Student: The target is an HTH arsR-type domain-containing protein from Candidatus Solincola, possibly just one domain of it.

Target sequence: MIGNPCGVNEGTDTECPGDRLLHLPDIDEQALAAAADTHKALSDETRLKILAYLQGGELCVCEIVEALGKPQSTVSHHLFLLQNAGLIRSRKQGRWIMYSINDEVFDQRSVFLGGAVS

Starting nanobody, numbered sequentially: EVKLVESGGGLVQPGGSLRLSCAASGSENGPAWMGWYRQTPGKQRDLVADIDVQGRADYGDSVKGRFTISRDNTKNTVYLQMNSLKPEDTAVYYCYGRDWSSNEYWGQGTQVTVSS

Co-folded model of the target and the binder:
Amino acid sequence: MIGNPCGVNEGTDTECPGDRLLHLPDIDEQALAAAADTHKALSDETRLKILAYLQGGELCVCEIVEALGKPQSTVSHHLFLLQNAGLIRSRKQGRWIMYSINDEVFDQRSVFLGGAVS
Amino acid sequence: EVKLVESGGGLVQPGGSLRLSCAASGSENGPAWMGWYRQTPGKQRDLVADIDVQGRADYGDSVKGRFTISRDNTKNTVYLQMNSLKPEDTAVYYCYGRDWSSNEYWGQGTQVTVSS
């Protein structure tokens, strides 16, 4: 048994219960980093709006720009962050890129909106 | 403005291999899709391969199984590993990029020649 940070001294009345450090789960650092990236991509109002609009189907960048009323370069940066996090996918259609929700991540539509979409 | 710089072309014998590189600059995040088209004289450019930021790739039918595209997002660079090269792979290979707003960008091209 290792001494733990919760304990004060051996043989005192104040000790942390159990052997918590010996039973900690193994951490998959790669999976943890990916999960952190996903949460960072979700923690932005504009990106949440983009995801909400895409729940209704594929959109091209011009439609997203029009819906948001934001500069195209700003929308492009948000799309990069969302796709790099795996939250959206892109598909080529002729000269256009169409963007869509990655359904594998959003099987449940309440993941990020919680009733904000009507 | 996005600029694309190819390298790695040259002369190779049938059955040989070449690796092409294309680096994108002038864009904070790099293109949404990057890859290659190829062109022989008198013909239209044909898709060889392209790849998005998540690693999803499309290949032309004639190169499936022989060519592999990969992408390094930290360098905004794509690589095309060309194996089992045939004389019909002789062409000018153009690096291609499509940004997040669907604008297309092309490199100047690099010659690949497969000949005995």

Tutor: Every structure and binding outcome here is a computed prediction, and none comes from an experiment.

Student: Does replacing the binder's Trp100 with Phe make it a better binder?

Tutor: Yes, by prediction, so Phe100 is carried forward. This CDR3 residue keeps tryptophan's packing against the target's Ser76, Leu79, Phe80, Gln83 and Tyr99, and its backbone hydrogen bond to Tyr99. The binder's Gln54 also gains contact with target Gly86. The smaller ring may simply fit more comfortably.

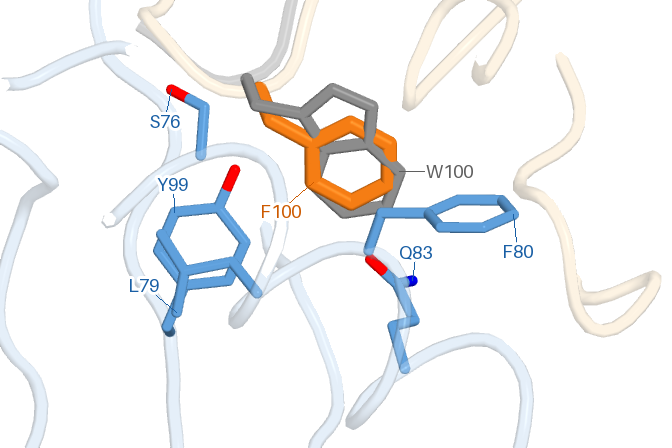
Trp100 to Phe beside target Leu79, Phe80 and Tyr99, with the old side chain gray, the new one orange and target residues blue. Only one of the repeated predictions is pictured each time, with dashes for its possible hydrogen bonds; a bond that most other predictions lack is treated as absent in the text.

Student: Explain how Asp52 to Gln in CDR2 changes binding.

Tutor: It severely erodes predicted binding. Asp52 hydrogen-bonds to target Gln83, while the mutant has no reliable pose. Glutamine can hydrogen-bond too, so its extra length or missing charge may be responsible.

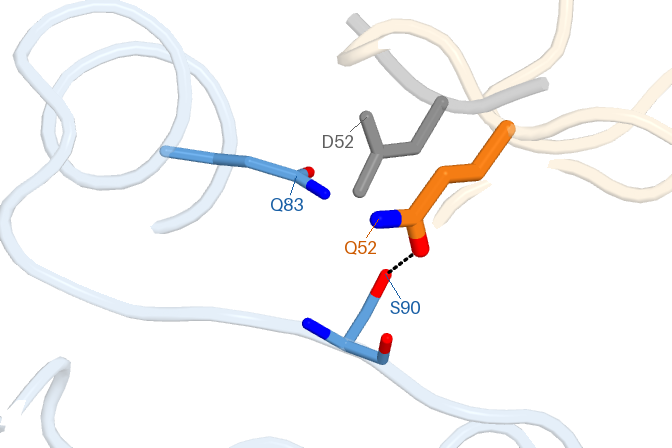
Asp52 to Gln, with target Gln83 and Ser90.

Student: Does Tyr96 to Lys in CDR3 weaken or strengthen the grip?

Tutor: It weakens the predicted grip greatly, leaving no dependable pose. Tyr96 only grazes target Lys92, so lost contact explains little. A second positive charge there could repel that lysine.

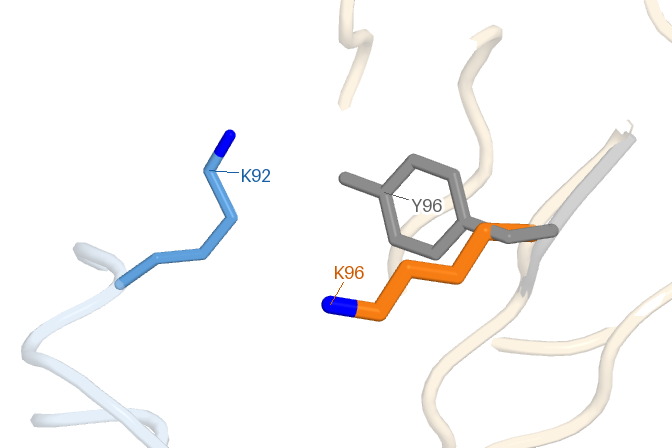
Tyr96 to Lys, overlaid on the earlier pose near target Lys92.

Student: Would the Phe100 to Thr mutant bind better or worse than the incumbent?

Tutor: Far worse, in the prediction, with no convincing placement. Threonine is probably too small to cover the surface that the ring occupies around target Leu79 and Phe80.

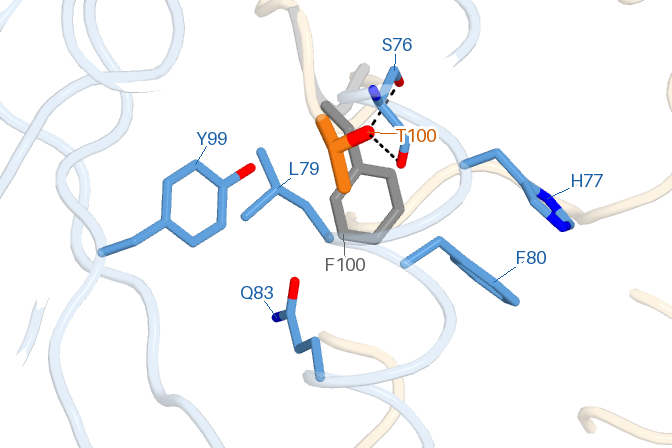
Phe100 to Thr, with target Leu79, Phe80 and Tyr99.

Student: Could Asn29 to Asp together with Gln54 to Asn give a tighter hold?

Tutor: Yes, a tighter predicted hold, and both join the incumbent. In CDR1, Asp29 keeps the hydrogen bond to target His77 and the packing on Phe80, and now packs against His77 too. In CDR2, Asn54 keeps the bond to target Gln83's backbone and adds one to its side chain, giving up the Asn84 backbone bond and the packing on Gln83 and Gly86. Either replacement, or both, could supply the gain.

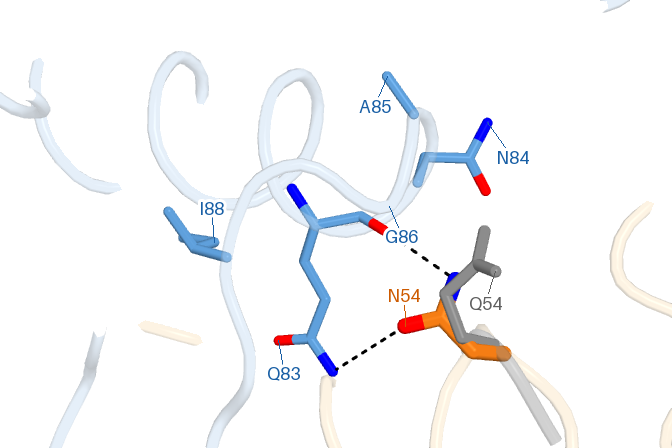
Gln54 to Asn, with target Gln83, Asn84 and Gly86.

Student: For binding, is Arg98 to Leu in CDR3 an upgrade or a downgrade?

Tutor: A predicted upgrade, and it is kept. Arginine hydrogen-bonds to the backbone of target Gly94 and Arg95 and packs on Arg95 and Ile97. Leucine lies against Lys92 and Ile97 instead. The binder's Glu104 picks up contact with Arg95, while its Asp58 loses a salt bridge to Lys92. An uncharged, greasy side chain plausibly suits this positively charged neighborhood better.

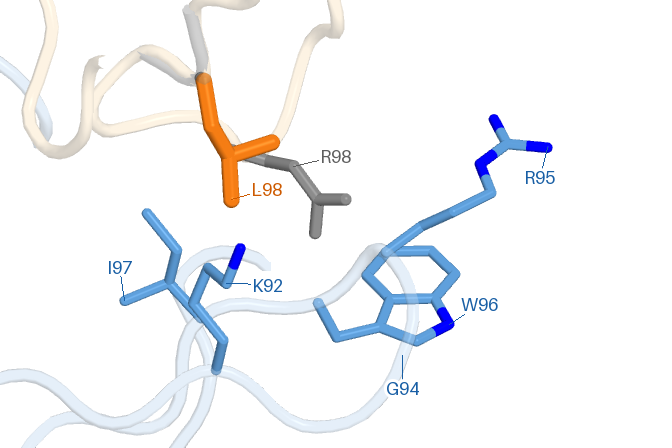
Arg98 to Leu, with target Lys92, Arg95 and Ile97.

Student: Do Asn54 to Leu and Glu104 to Gly together make a better binder?

Tutor: No, a much worse one by prediction. Leu54 rests against target Gln83 and Gly86 but loses asparagine's hydrogen bonds, and Gly104 in CDR3 gives up the contact with target Arg95. Either loss could matter.

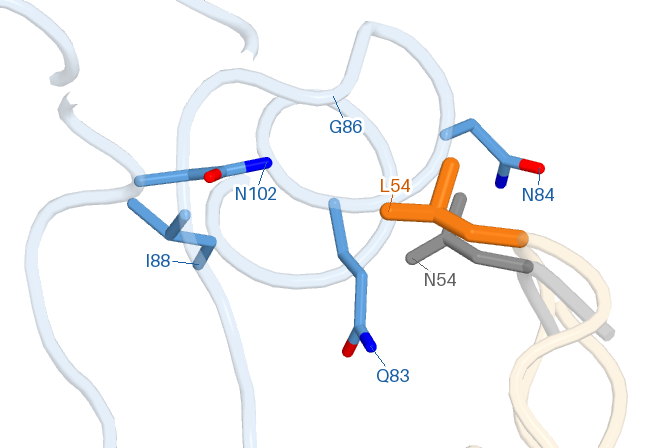
Asn54 to Leu, with target Gln83 and Gly86.

Student: How does Asp52 to Phe combined with Phe100 to Ser change binding?

Tutor: It sharply erodes computed binding, and no credible pose emerges. Asp52 only brushes target Gln83 and Ser90 in the incumbent, but a ring might crowd them. Serine also removes the broad packing of Phe100, so the blame cannot be divided.

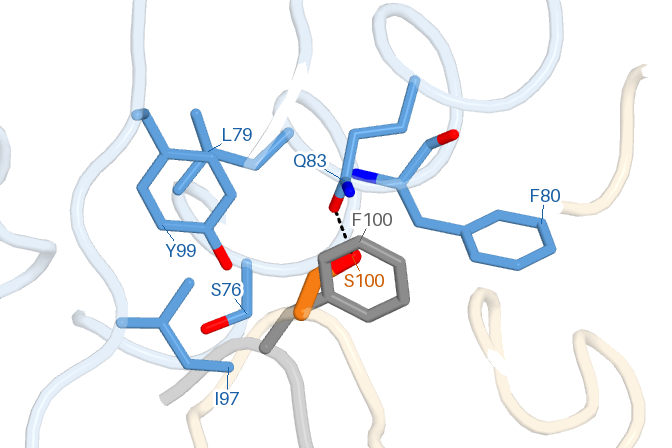
Phe100 to Ser, with target Leu79, Phe80 and Tyr99.

Student: Does Phe100 to Ile loosen or strengthen the grip?

Tutor: It loosens the modelled grip drastically, leaving the pose uncertain. Isoleucine is hydrophobic, so greasiness alone seems insufficient. The patch around target Leu79 and Phe80 appears to need a flat aromatic ring.

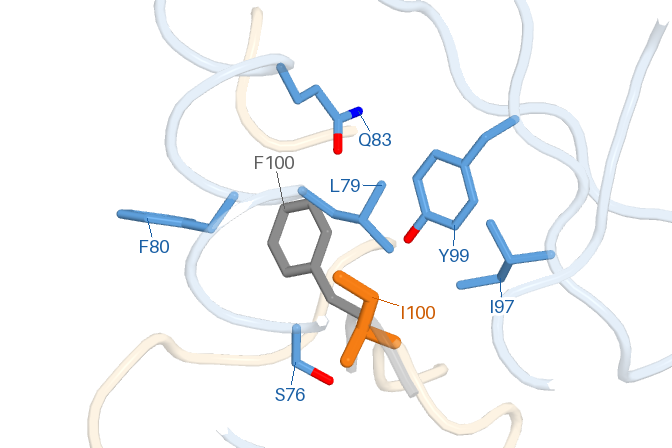
Phe100 to Ile, with target Leu79, Phe80 and Tyr99.

Student: Would Asn54 to His bind better or worse than the incumbent?

Tutor: Much worse, as predicted. Histidine keeps the bond to target Gln83's backbone and packs on Gln83 and Asn84, but loses the side-chain bond. Glutamine lacked that bond too, so the contacts don't fully explain the drop. The rigid ring may fit poorly.

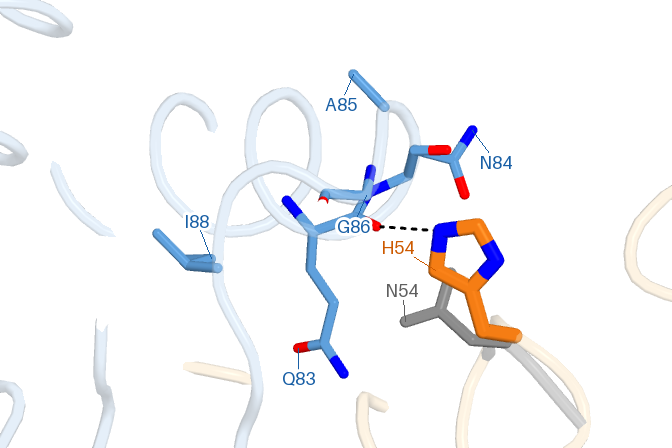
Asn54 to His, with target Gln83 and Asn84.

Student: Could Ser101 to Ile in CDR3 tighten the hold?

Tutor: Yes, the predicted hold is tighter, and this becomes the incumbent. Serine hydrogen-bonds to target Gln72 and Ser76. Isoleucine packs against both and reaches Val61. That hydrophobic contact apparently outweighs the lost bonds and the packing that binder Phe100 loses on target Tyr99.

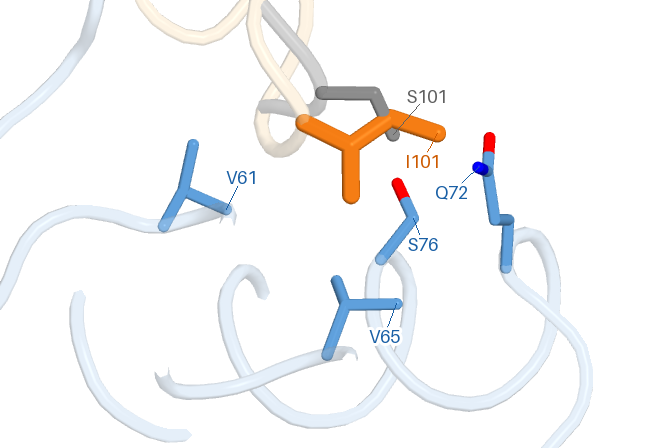
Ser101 to Ile, with target Val61, Gln72 and Ser76.

Student: Is Asp50 to Asn in CDR2 an upgrade or a downgrade?

Tutor: A large predicted downgrade, with no trustworthy pose. Asp50 forms a salt bridge with target Lys92. Asparagine is nearly the same shape but neutral, which suggests the charge is what matters.

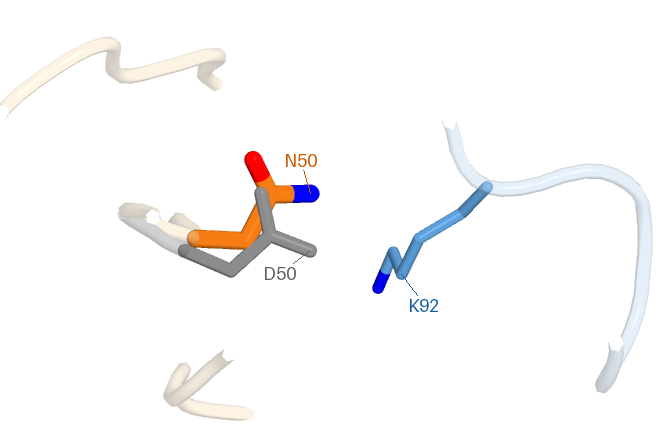
Asp50 to Asn, overlaid on the earlier pose near target Lys92.

Student: Does Glu104 to Ile improve the binder?

Tutor: No, it is predicted to be about the same, so Glu104 stays. Glutamate now scarcely meets target Arg95, whereas isoleucine packs against it, and binder Asp58 regains its salt bridge to Lys92. Added contacts need not bring a net benefit.

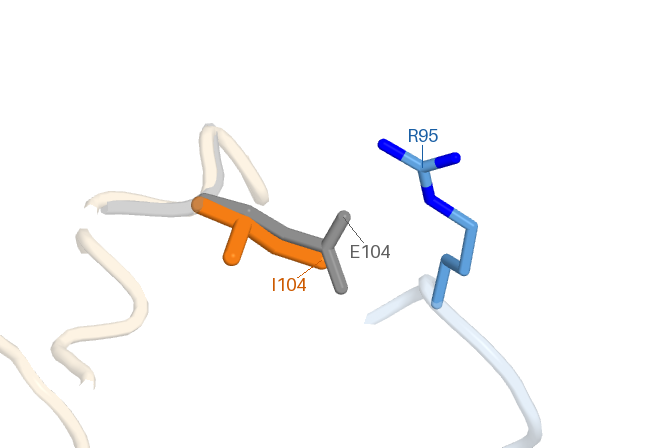
Glu104 to Ile, with target Arg95.

Student: Explain what Ile101 to Val does to binding.

Tutor: It leaves predicted binding much as it is, and Ile101 stays. Valine keeps the packing on target Val61, Gln72 and Ser76 and adds Val75. Either branched hydrophobic residue seems to serve.

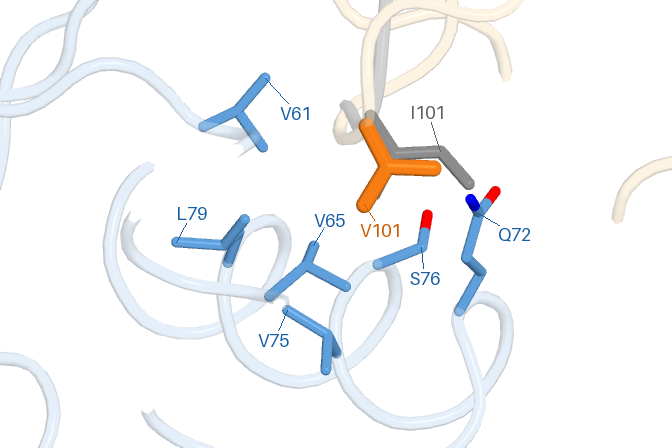
Ile101 to Val, with target Val61, Gln72, Val75 and Ser76.

Student: Do Asp50 to Arg and Val53 to Thr together weaken or strengthen the grip?

Tutor: They greatly weaken the expected grip, and the pose becomes unreliable. Arginine puts a like charge where the salt bridge to target Lys92 was, a plausible cause. Threonine adds polarity where Val53, in CDR2, packs on target Gln83, but its own effect is unknown.

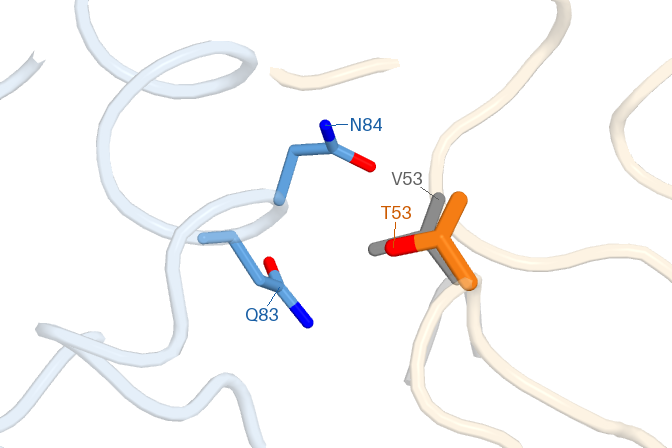
Val53 to Thr, overlaid on the earlier pose near target Gln83 and Asn84.

Student: Would Asp29 to Lys bind better or worse than the incumbent?

Tutor: Worse, according to the prediction. Lysine still packs on target His77 and Phe80, and binder Tyr96 gains packing on Lys92, but the hydrogen bond to His77 disappears. A short acceptor probably suits that histidine better.

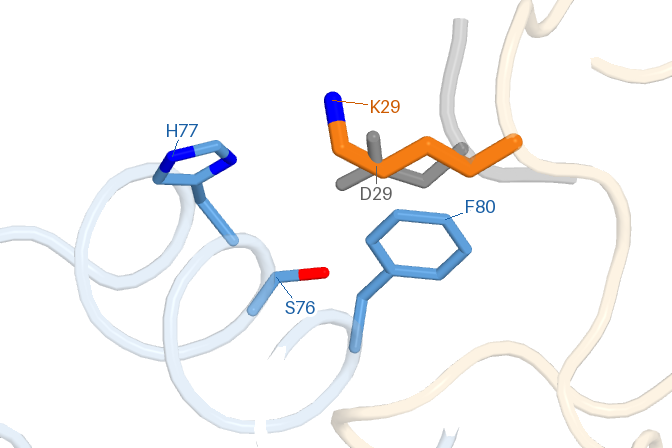
Asp29 to Lys, with target His77 and Phe80.

Student: Could Asp50 to Met give a tighter hold?

Tutor: No, a far looser predicted hold, without a settled pose. Methionine cannot form the salt bridge to target Lys92. Together with the asparagine result, this points to a need for negative charge.

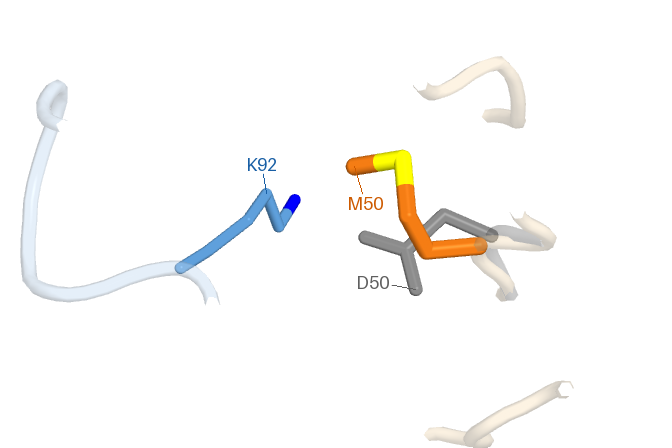
Asp50 to Met, overlaid on the earlier pose near target Lys92.

Student: Is Asp29 to Ile with Tyr96 to Leu an upgrade or a downgrade?

Tutor: A predicted downgrade. Ile29 keeps the packing on target Phe80 but loses His77 altogether, while Leu96, like tyrosine, only skims Lys92. The lost hydrogen bond is a likely contributor, though neither replacement is tested alone.

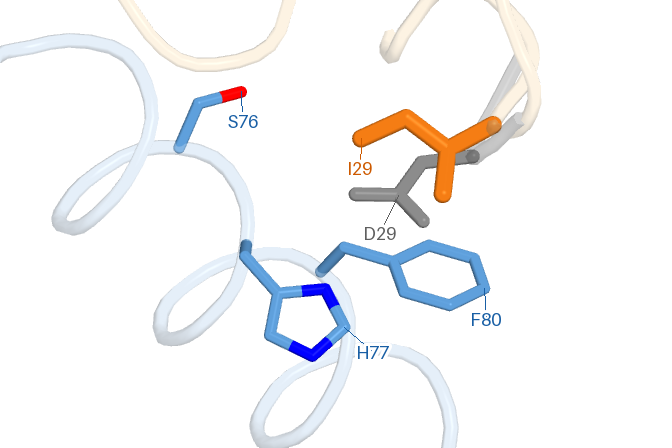
Asp29 to Ile, with target His77 and Phe80.

Student: Which design is best overall?

Tutor: The one carrying Asn29 to Asp, Gln54 to Asn, Arg98 to Leu, Trp100 to Phe and Ser101 to Ile. It is predicted to bind far better than the start, with a confidently modelled interface.

Its sequence is: EVKLVESGGGLVQPGGSLRLSCAASGSEDGPAWMGWYRQTPGKQRDLVADIDVNGRADYGDSVKGRFTISRDNTKNTVYLQMNSLKPEDTAVYYCYGLDFISNEYWGQGTQVTVSS

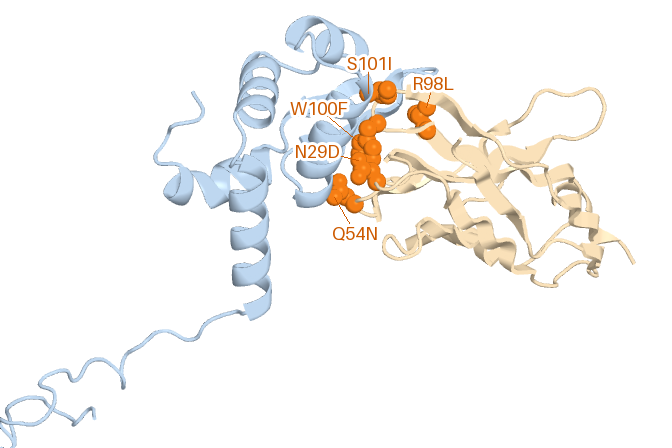
The final complex, with the target pale blue, the binder pale orange and the side chains that differ from the start as orange spheres.

Student: What does this target want from a binder?

Tutor: The predictions favor hydrophobic side chains in CDR3: an aromatic at 100, preferably Phe, against target Leu79 and Phe80; Ile or Val at 101 by Val61; and Leu at 98 against Lys92 and Ile97. Around them, they favor short polar residues: Asp50 for target Lys92, Asp52 and Asn54 for Gln83, and Asp29 for His77. The binder's Trp33, against target Ser90 and Lys92, and Ser102, against Trp96 and Ile97, also contribute contacts but are never varied. Position 104 accepts Glu or Ile.

They disfavor losing the ring at 100, removing the charge at 50, substituting Gln at 52 or His at 54, giving up the hydrogen bond at 29, and placing positive charge near target Lys92.